# Mutating a minibinder against a Legionella acetyltransferase

The target is the Legionella multifunctional nucleotidyltransferase/glutamate rich protein GrpB/ribosomal protein alanine acetyltransferase, possibly just one domain of it.

Target sequence: MNAVNIILETKRLILKQPILSDFDGLLQLRTDPQVMQYIGTGDIQTENQVKEFIENAKLYSDEYGLGFYSVFEKETNDFIGQAGLFHLGFNVNQPDIELAYILHTKYWNKGYATELANFSRERLLNYK

Starting minibinder, 64 residues: MKRVTREVKVSNLPLVAQFGRNPPRPGAGRYAIEPDGRLYLIVEVRITPTDDPDIFDATYTLED

In silico complex, binder last:
């Protein structure tokens, strides 16, 4: 039986497909101006925008087997941010994949970005 | 340190905009990963509209 709702692990992190129970953590991230100054237009997001993101992320993941992930720290089970693996430019007609990540400020400068990058490279090498 | 570019037709721009601005900053970043596992930091994306409102031309500047 193929796994549905795949959980992925790094040394310190758990990556899960986003679900509505992640809403509070994702909203905290997407309404923190210290975080959002680096994202999109720089504006914080509304509740509806966060809900739409969760829905759209699931649609992409169901269709392409890549996806967007809620990121948790293993030892504490704290929600720490988001990561995504998706076709560069969302263009399925070219072979490159993008890794993108956004972390709460509390978790910056702890080596998590490097950990996510190494994990993503290894996962894609084994994805075939 | 080398820089290369990739030209990509970008769809679903609102979803693409959900992650990092350029250039990358603490806690938010973007990398391109080639099929052989080669990893590039995405340091700039220049986006231009096309006649199709859902499709954009993008030039990605990548750094090895």
């Amino acid at each position: 039986m193929n796994a549905v709702n795949i959980i992925l692990e790094t040394k310190r992190l758990i990556l899960k497909q986003p679900i509505l129970s992640d809403f509070d953590g994702l909203l905290q991230l997407r309404t923190d101006p210290q975080v959002m100054q680096y994202i999109g237009t720089g504006d914080i997001q509304t509740e509806n925008q966060v809900k739409e993101f969760i829905e759209n992320a699931k649609l992409y993941s169901d269709e392409y087997g890549l996806g967007f992930y809620s990121v948790f720290e293993k030892e504490t089970n704290d929600f720490i941010g988001q990561a995504g693996l998706f076709h560069l430019g969302f263009n399925v007609n070219q072979p490159d994949i993008e890794l993108a990540y956004i972390l709460h400020t509390k978790y910056w400068n702890k080596g998590y970005a490097t950990e996510l990058a190494n994990f993503s490279r290894e996962r894609l090498l084994n994805y075939k | 340190m080398k820089r290369v570019t990739r030209e990509v037709k970008v769809s679903n721009l609102p979803l693409v905009a959900q992650f990092g601005r350029n250039p990358p900053r603490p806690g938010a970043g973007r990398y391109a990963i080639e099929p052989d596992g080669r990893l590039y930091l995405i340091v700039e994306v220049r986006i231009t509209p096309t006649d199709d409102p859902d499709i954009f031309d993008a030039t990605y500047t990548l750094e090895d």

At the site, the binder's second strand pairs backbone to backbone with target Ile97, Leu99 and Tyr101. The binder's helix and the following loop lie against target Phe53, Phe68, Phe86 and Phe90, while its first strand runs past target Leu88, Gly89 and Asn91. The target also presents the acidic Asp96 and Glu98, and a helix bearing Ala117 and Arg121.

All structures and binding effects here are computed, and none has been tested by experiment. Each mutant is built on and compared with the template, the best design so far.

1. The binder is changed by Q18L and P35L, and predicted binding is greatly impaired. In the template, helix residue Gln18 hydrogen-bonds to target Arg30 and Gln45, and loop residue Pro35 rests on target Pro95. Leucine offers neither glutamine's polar group nor proline's rigidity. Either loss could matter, but the mutant cannot be placed reliably on the target, so its contacts are unknown.

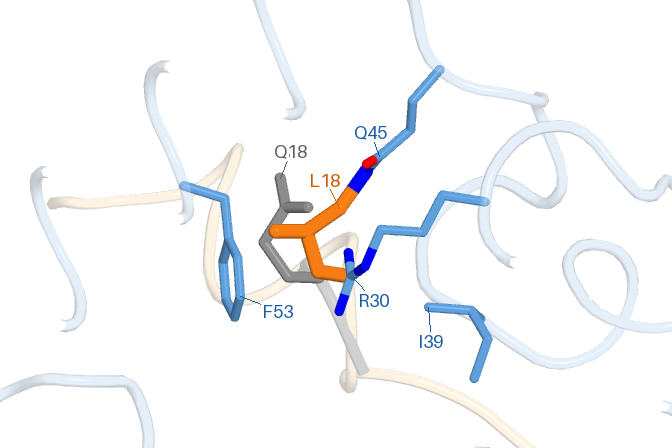
Q18L beside target Arg30, Gln45 and Phe53, with the old side chain gray, the new one orange and target residues blue. The close-ups each come from a single predicted structure, whose polar contacts are dashed; a bond that most other predictions lack is treated as absent in the text.

2. With R6N and R21L, the binder's predicted hold is about unchanged. Position 6, on the first strand, trades a salt bridge with target Asp96 for a hydrogen bond to the target's Leu88 backbone and contact with its Gln94. Neighboring contacts shift too, and the exchanges may cancel. Loop position 21 has no lasting contact before or after. The template stays.

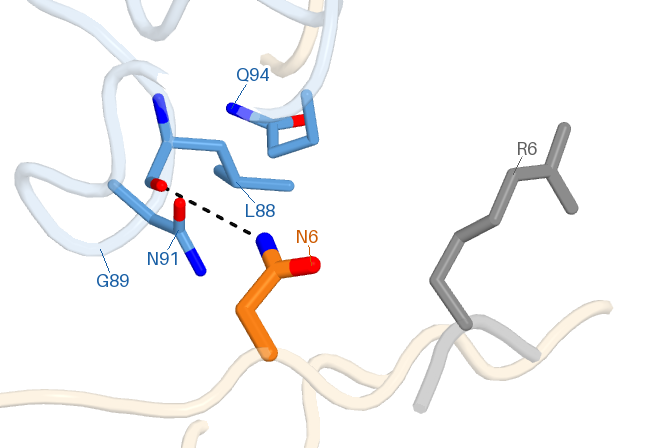
R6N near target Leu88, Asn91 and Gln94, with the old binder superimposed on the new pose.

3. Against the template, Y31H with Y60F is predicted to be roughly equivalent. His31 preserves the second strand's backbone bond to target Leu99 and still touches target Tyr101, but the smaller ring gives up packing with target Leu99 and Ala117. Phe60, on the fourth strand, lacks a hydroxyl and now leans on target Gly89 without hydrogen-bonding to it. Neither mutation is kept.

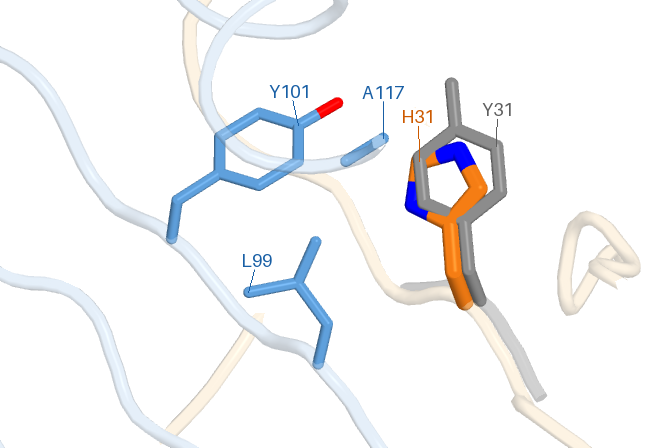
Y31H with target Leu99, Tyr101 and Ala117.

4. Modeling F19D with I33V suggests essentially unchanged binding. Phe19, just past the binder's helix, nestles among target Phe53, Phe68, Phe86, Ala100 and Ile102, whereas charged Asp19 finds no stable partner. Val33 maintains strand pairing and contact with target Leu124 but loses target Ser120 and Arg121. Binder Ala28 picks up target Ile102, yet the contacts do not explain why these losses cost so little. The template stays.

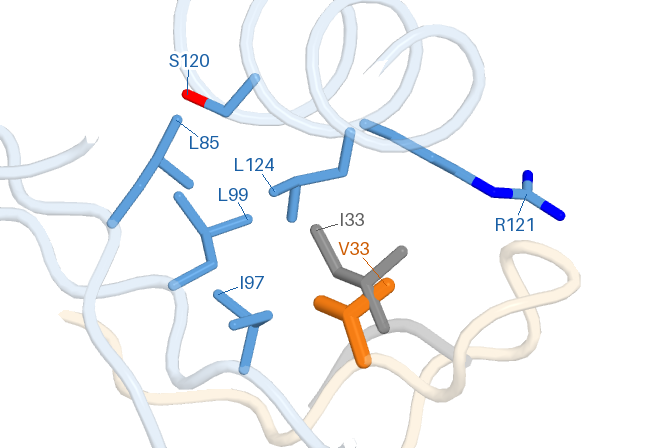
I33V with target Ile97, Ser120, Arg121 and Leu124.

5. The predicted grip of the V8I and Y31F mutant neither tightens nor loosens appreciably. Phe31 reproduces the tyrosine's contacts with target Leu99, Tyr101 and Ala117, suggesting that the hydroxyl adds little. On the first strand, Ile8 retains target Leu88 but lets go of target Asn91. Neither mutation is carried forward.

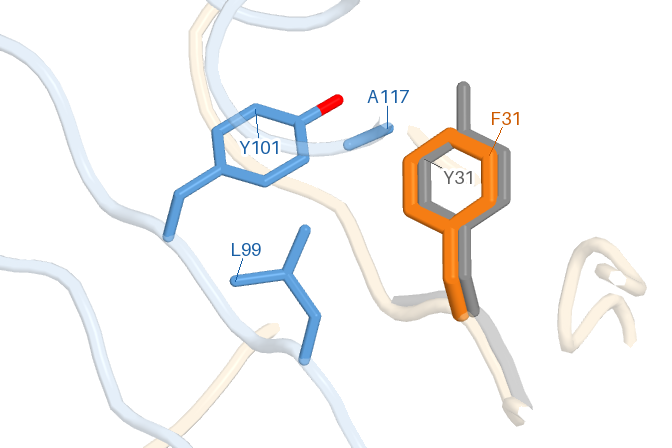
Y31F beside target Leu99, Tyr101 and Ala117.

6. The mutations E34Q and I42Y bring a large predicted impairment. Binder Glu34 sits near the like-charged target Asp96, and Ile42, on the third strand, lies against target Glu98. Removing a repulsion would ordinarily help, so the bulky tyrosine may be at fault, but there is no trustworthy model of this complex to check.

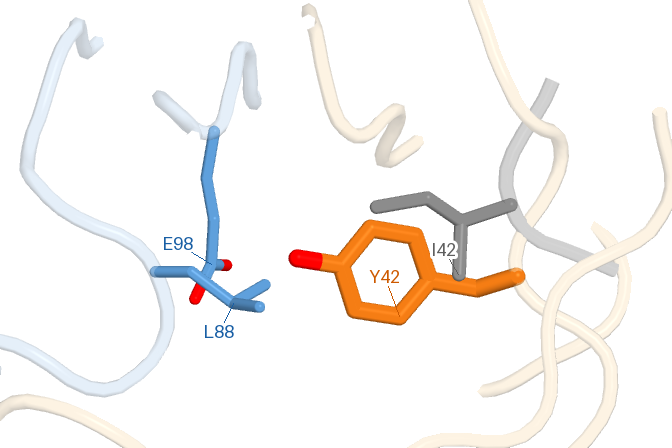
I42Y with target Leu88 and Glu98.

7. With Y31L and E34L, the computed hold stays much the same. Leu31 keeps target Leu99 and Ala117 but loses target Tyr101. Leu34 touches target Asp96 without the former repulsion, and binder Arg21 and Leu39 gain contact with target Thr41 and Arg121, respectively. With no net benefit, the starting design remains the template.

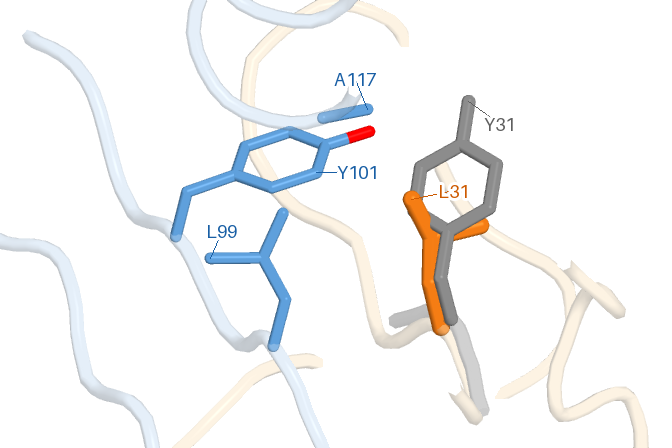
Y31L among target Leu99, Tyr101 and Ala117.

8. Compared with the template, V8N with F19W is predicted to bind better. Val8 only rested against target Leu88 and Asn91, whereas Asn8 hydrogen-bonds to both, using the backbone of Leu88. Trp19 retains the phenylalanine's hydrophobic partners, extends to target Gln82, Ala83, Gly84 and Tyr101, and forms a backbone bond with target Gly40. A fuller pocket and a better polar match may both contribute. This mutant becomes the template.

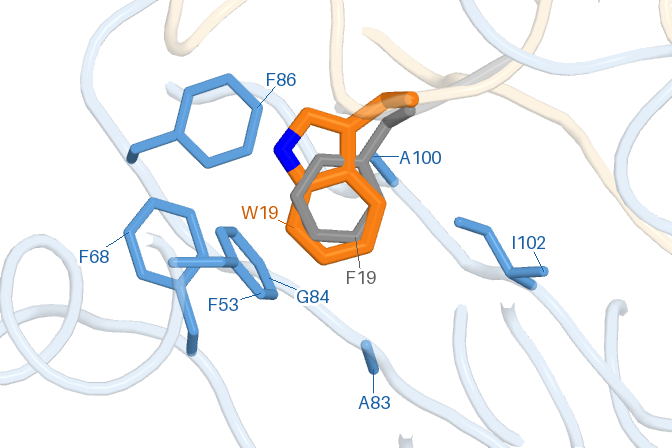
F19W among target Phe53, Phe68, Phe86, Ala100 and Ile102.

9. Modeling N8Y with G29L suggests much poorer binding. Tyr8 reaches target Gln94 and Asp96 but abandons the asparagine's hydrogen bonds, and binder Ser11 loses its bonds to target Gly89 and Phe90. Leu29 keeps the glycine's backbone pairing with target Tyr101 and adds no packing. The large ring may unsettle the first strand, though strain at position 29 is also possible.

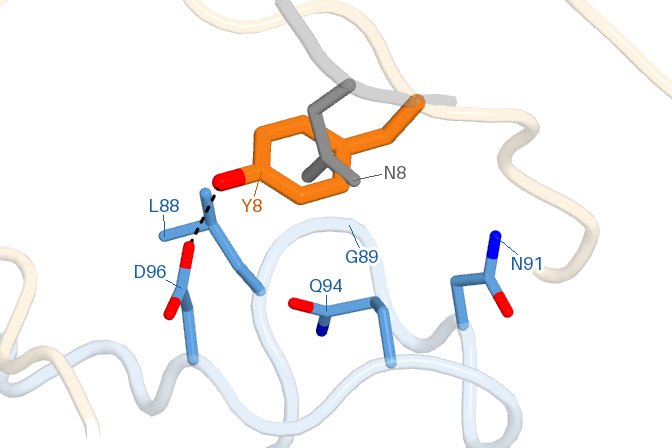
N8Y with target Leu88, Asn91, Gln94 and Asp96.

10. The modeled grip of the Y31I and L39M mutant tightens. Ile31 stays against target Leu99 and Tyr101 while giving up target Ala117. On the third strand, Met39 touches that alanine as the leucine did and also reaches target Arg121. Isoleucine's preference for strands and methionine's flexible reach could both help. The pair joins the template.

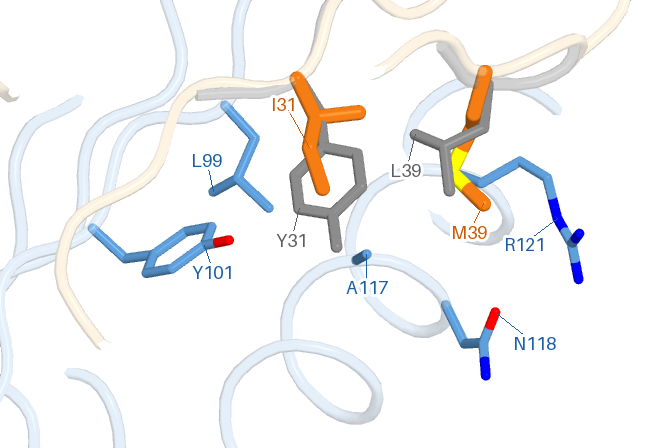
Y31I and L39M with target Leu99, Tyr101, Ala117 and Arg121.

11. The binder takes R6E and R25N, and predicted binding falls sharply. Glu6 forfeits the salt bridge to target Asp96 and puts negative charge near an acidic patch. The shorter Asn25 keeps target Tyr38 but loses target Trp108. Binder Asn8, Lys9 and Ser11 also shed hydrogen bonds. Since the earlier Asn6 mutant tolerated losing the bridge, charge reversal or the loop change seems a likelier cause.

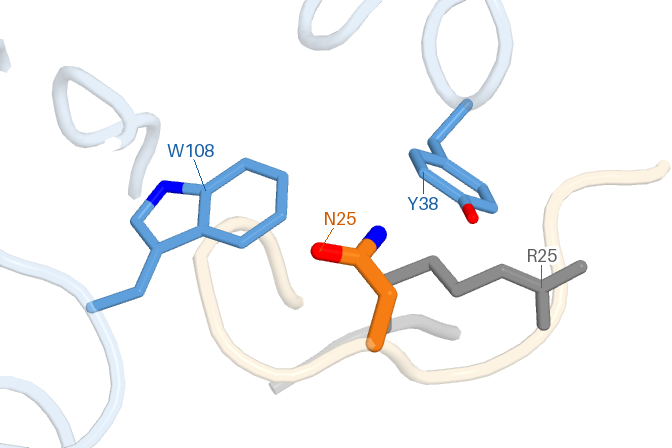
R25N beside target Tyr38 and Trp108.

12. With S11F and Y60Q, the predicted hold loosens greatly. In the template, loop residue Ser11 hydrogen-bonds to the backbone of target Gly89 and Phe90, while Tyr60 contacts target Leu88 and Gly89. Both mutations thus disturb the same stretch, perhaps by crowding it and removing aromatic packing. The mutant's placement is too uncertain to assign contacts.

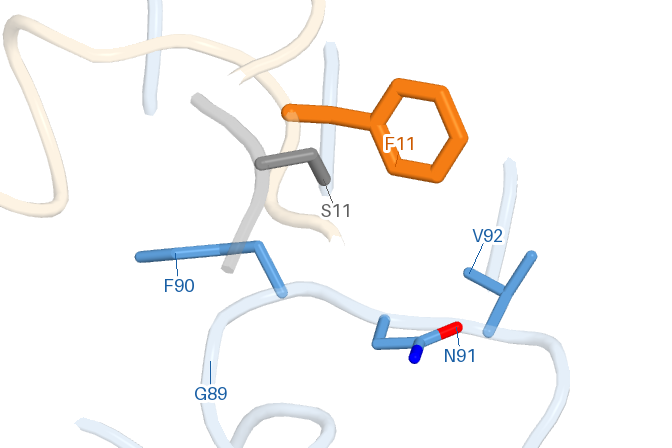
S11F near target Gly89, Phe90 and Asn91.

13. Relative to the template, Q18M with R21Q is computed to be about equal. Met18 loses side-chain hydrogen bonds to target Arg30 and Gln45 but lies against target Arg30 and Phe53. Binder Arg21, by now hydrogen-bonded to the backbone of target Gln37, Tyr38, Gly40 and Thr41, gives way to a glutamine with no persistent contact. The contacts leave this tolerance unexplained, and the template stays.

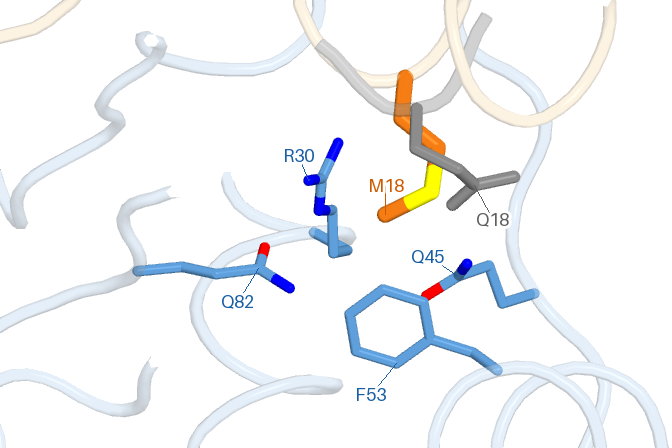
Q18M with target Arg30, Gln45 and Phe53.

14. Modeling S11T with R30Y points to far weaker binding. Tyr30, on the second strand, touches target Ile39, Glu98 and Ala100 but cannot replace the arginine's salt bridge to that glutamate. Thr11 keeps its backbone bond to target Gly89 and loses the bond to target Phe90. The added packing apparently cannot offset the lost polar interactions.

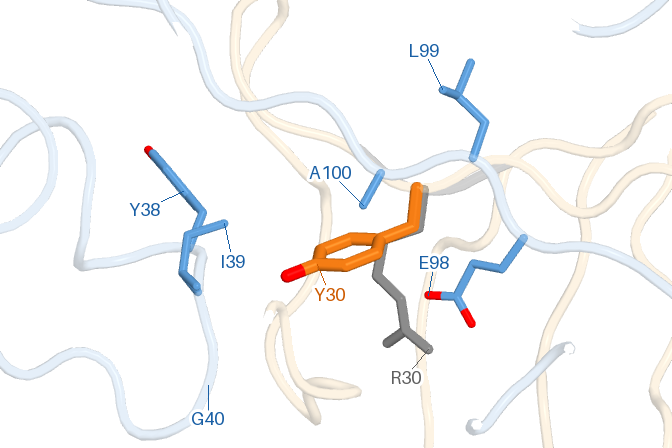
R30Y with target Ile39, Glu98 and Ala100.

15. The grip of the A17L and A32L mutant is predicted to tighten. On the second strand, Ala32 hardly reaches the target, whereas Leu32 settles against target Leu88 and Asp96. Binder Asn8 also gains packing with that Leu88. Helix position 17 only grazes target Ile39 and Gly40 either way, so filling space at position 32 is the more plausible cause, though it is not tested alone. Both mutations enter the template.

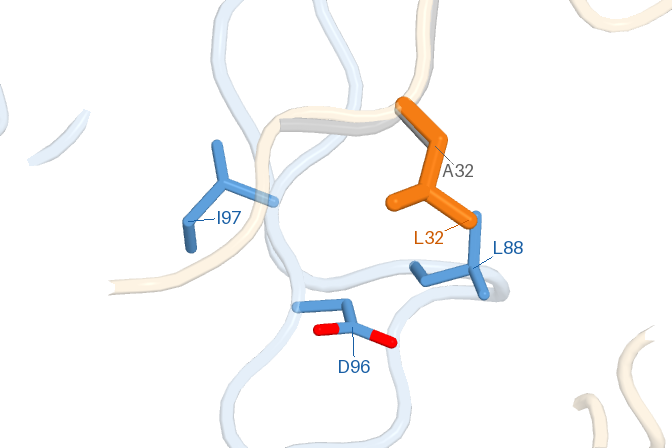
A32L with target Leu88, Asp96 and Ile97.

16. The binder is changed by P26D and A28V, and predicted binding suffers. Loop residue Asp26 gains a hydrogen bond to the backbone of target Asn109 but loses the proline's contact with target Trp108. Val28 presses on target Tyr38, Ile39, Ile102 and Trp108, which alanine only brushed. This may be crowding, or the loop may miss proline's stiffness.

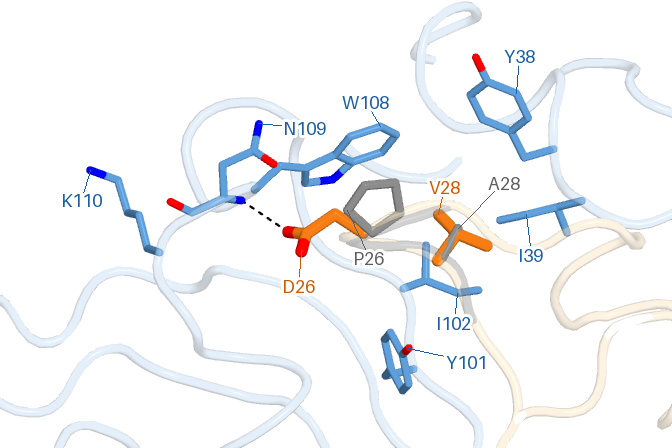
A28V and P26D near target Tyr38, Ile102, Trp108 and Asn109.

17. With N8Q and L15N, the modeled hold loosens markedly. The longer Gln8 hydrogen-bonds to target Asn91 and Gln94 but misses the backbone of target Leu88. In the helix, polar Asn15 retains target Phe90 and loses target Phe53 and Asn56. Binder Trp19 and Arg21 lose backbone bonds too. Both length at position 8 and hydrophobicity at 15 may matter.

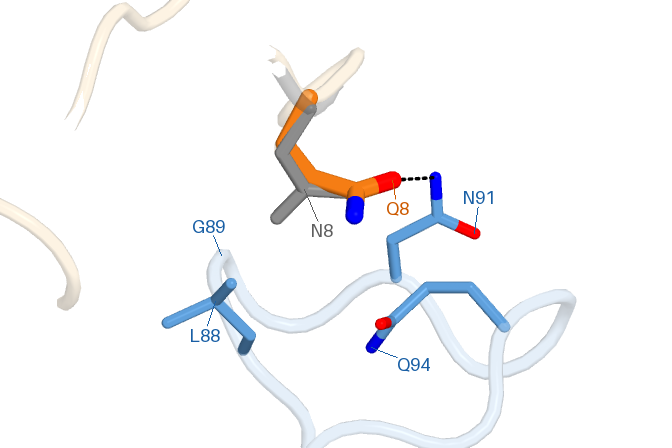
N8Q with target Leu88, Asn91 and Gln94.

18. Against the template, P26M with A28D is predicted to bind worse. Met26 preserves contact with target Trp108 and Asn109, although binder Arg25 loses that tryptophan. Asp28 sets a charge against the hydrophobic target Ile39 and Ile102, which is probably costly. Again, the loss of proline cannot be separated from the change at 28.

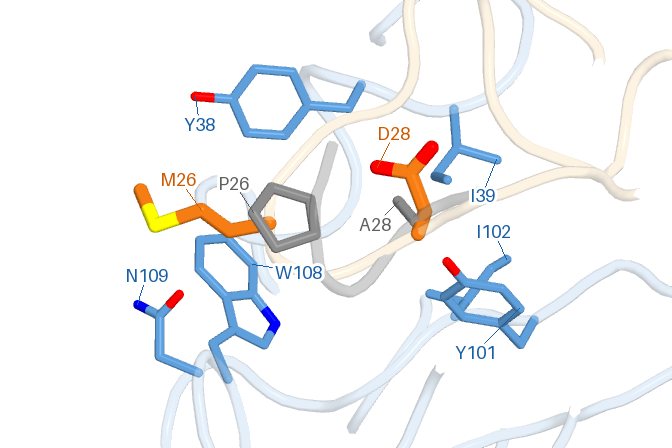
A28D and P26M near target Ile39, Ile102, Trp108 and Asn109.

19. Modeling I31V with G37R suggests poorer binding. Val31 keeps the backbone bond to target Leu99 but no longer reaches target Tyr101. On the third strand, Arg37 lies against target Arg121 and Leu125, which glycine scarcely touched. The earlier Leu31 mutant lost the tyrosine contact without penalty, so repulsion between the arginines, or loss of glycine's flexibility, may contribute.

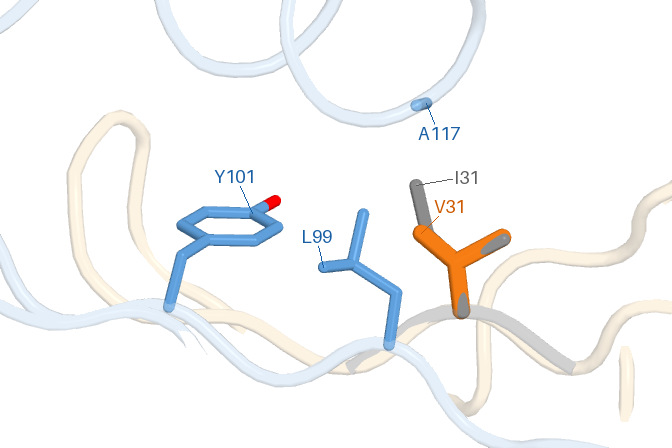
I31V with target Leu99, Tyr101 and Ala117.

The best design is mutant 15, which carries V8N, A17L, F19W, Y31I, A32L and L39M. It is predicted to bind far better than the start, and its interface is modeled with confidence.

Final sequence: MKRVTRENKVSNLPLVLQWGRNPPRPGAGRILIEPDGRMYLIVEVRITPTDDPDIFDATYTLED

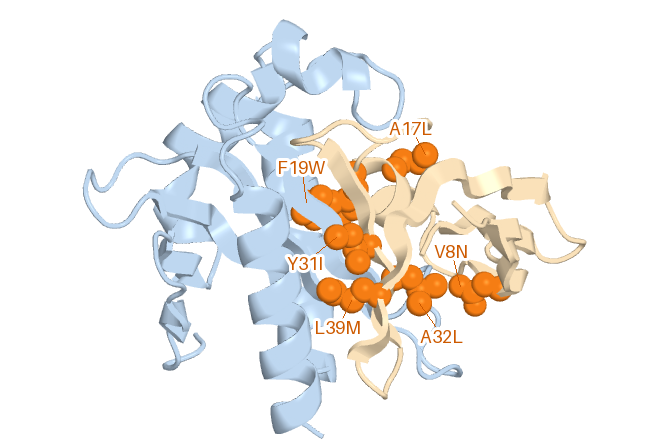
The final complex, with the target pale blue, the binder pale orange and the side chains that differ from the start as orange spheres.

The predictions favor a binder that pairs its backbone at positions 27, 29, 31 and 33 with the target strand from Ile97 to Leu103. Around that pairing they favor nonpolar side chains: isoleucine at 31, leucine at 32 against target Leu88, and methionine at 39 against the target helix. Near the target's phenylalanines they favor leucine at 15 and tryptophan at 19, although one mutant tolerates aspartate at 19. Small polar residues, Asn8 and Ser11, suit the target stretch from Leu88 to Asn91, and binder Arg30 complements target Glu98.

The predictions disfavor designs with large side chains at 8 or 11, an acid at 6, leucine at 29, arginine at 37, tyrosine at 30 or 42, or replacements for Pro26, Ala28 or Pro35. Because every mutant carries a pair of mutations, each preference at a single position remains an inference.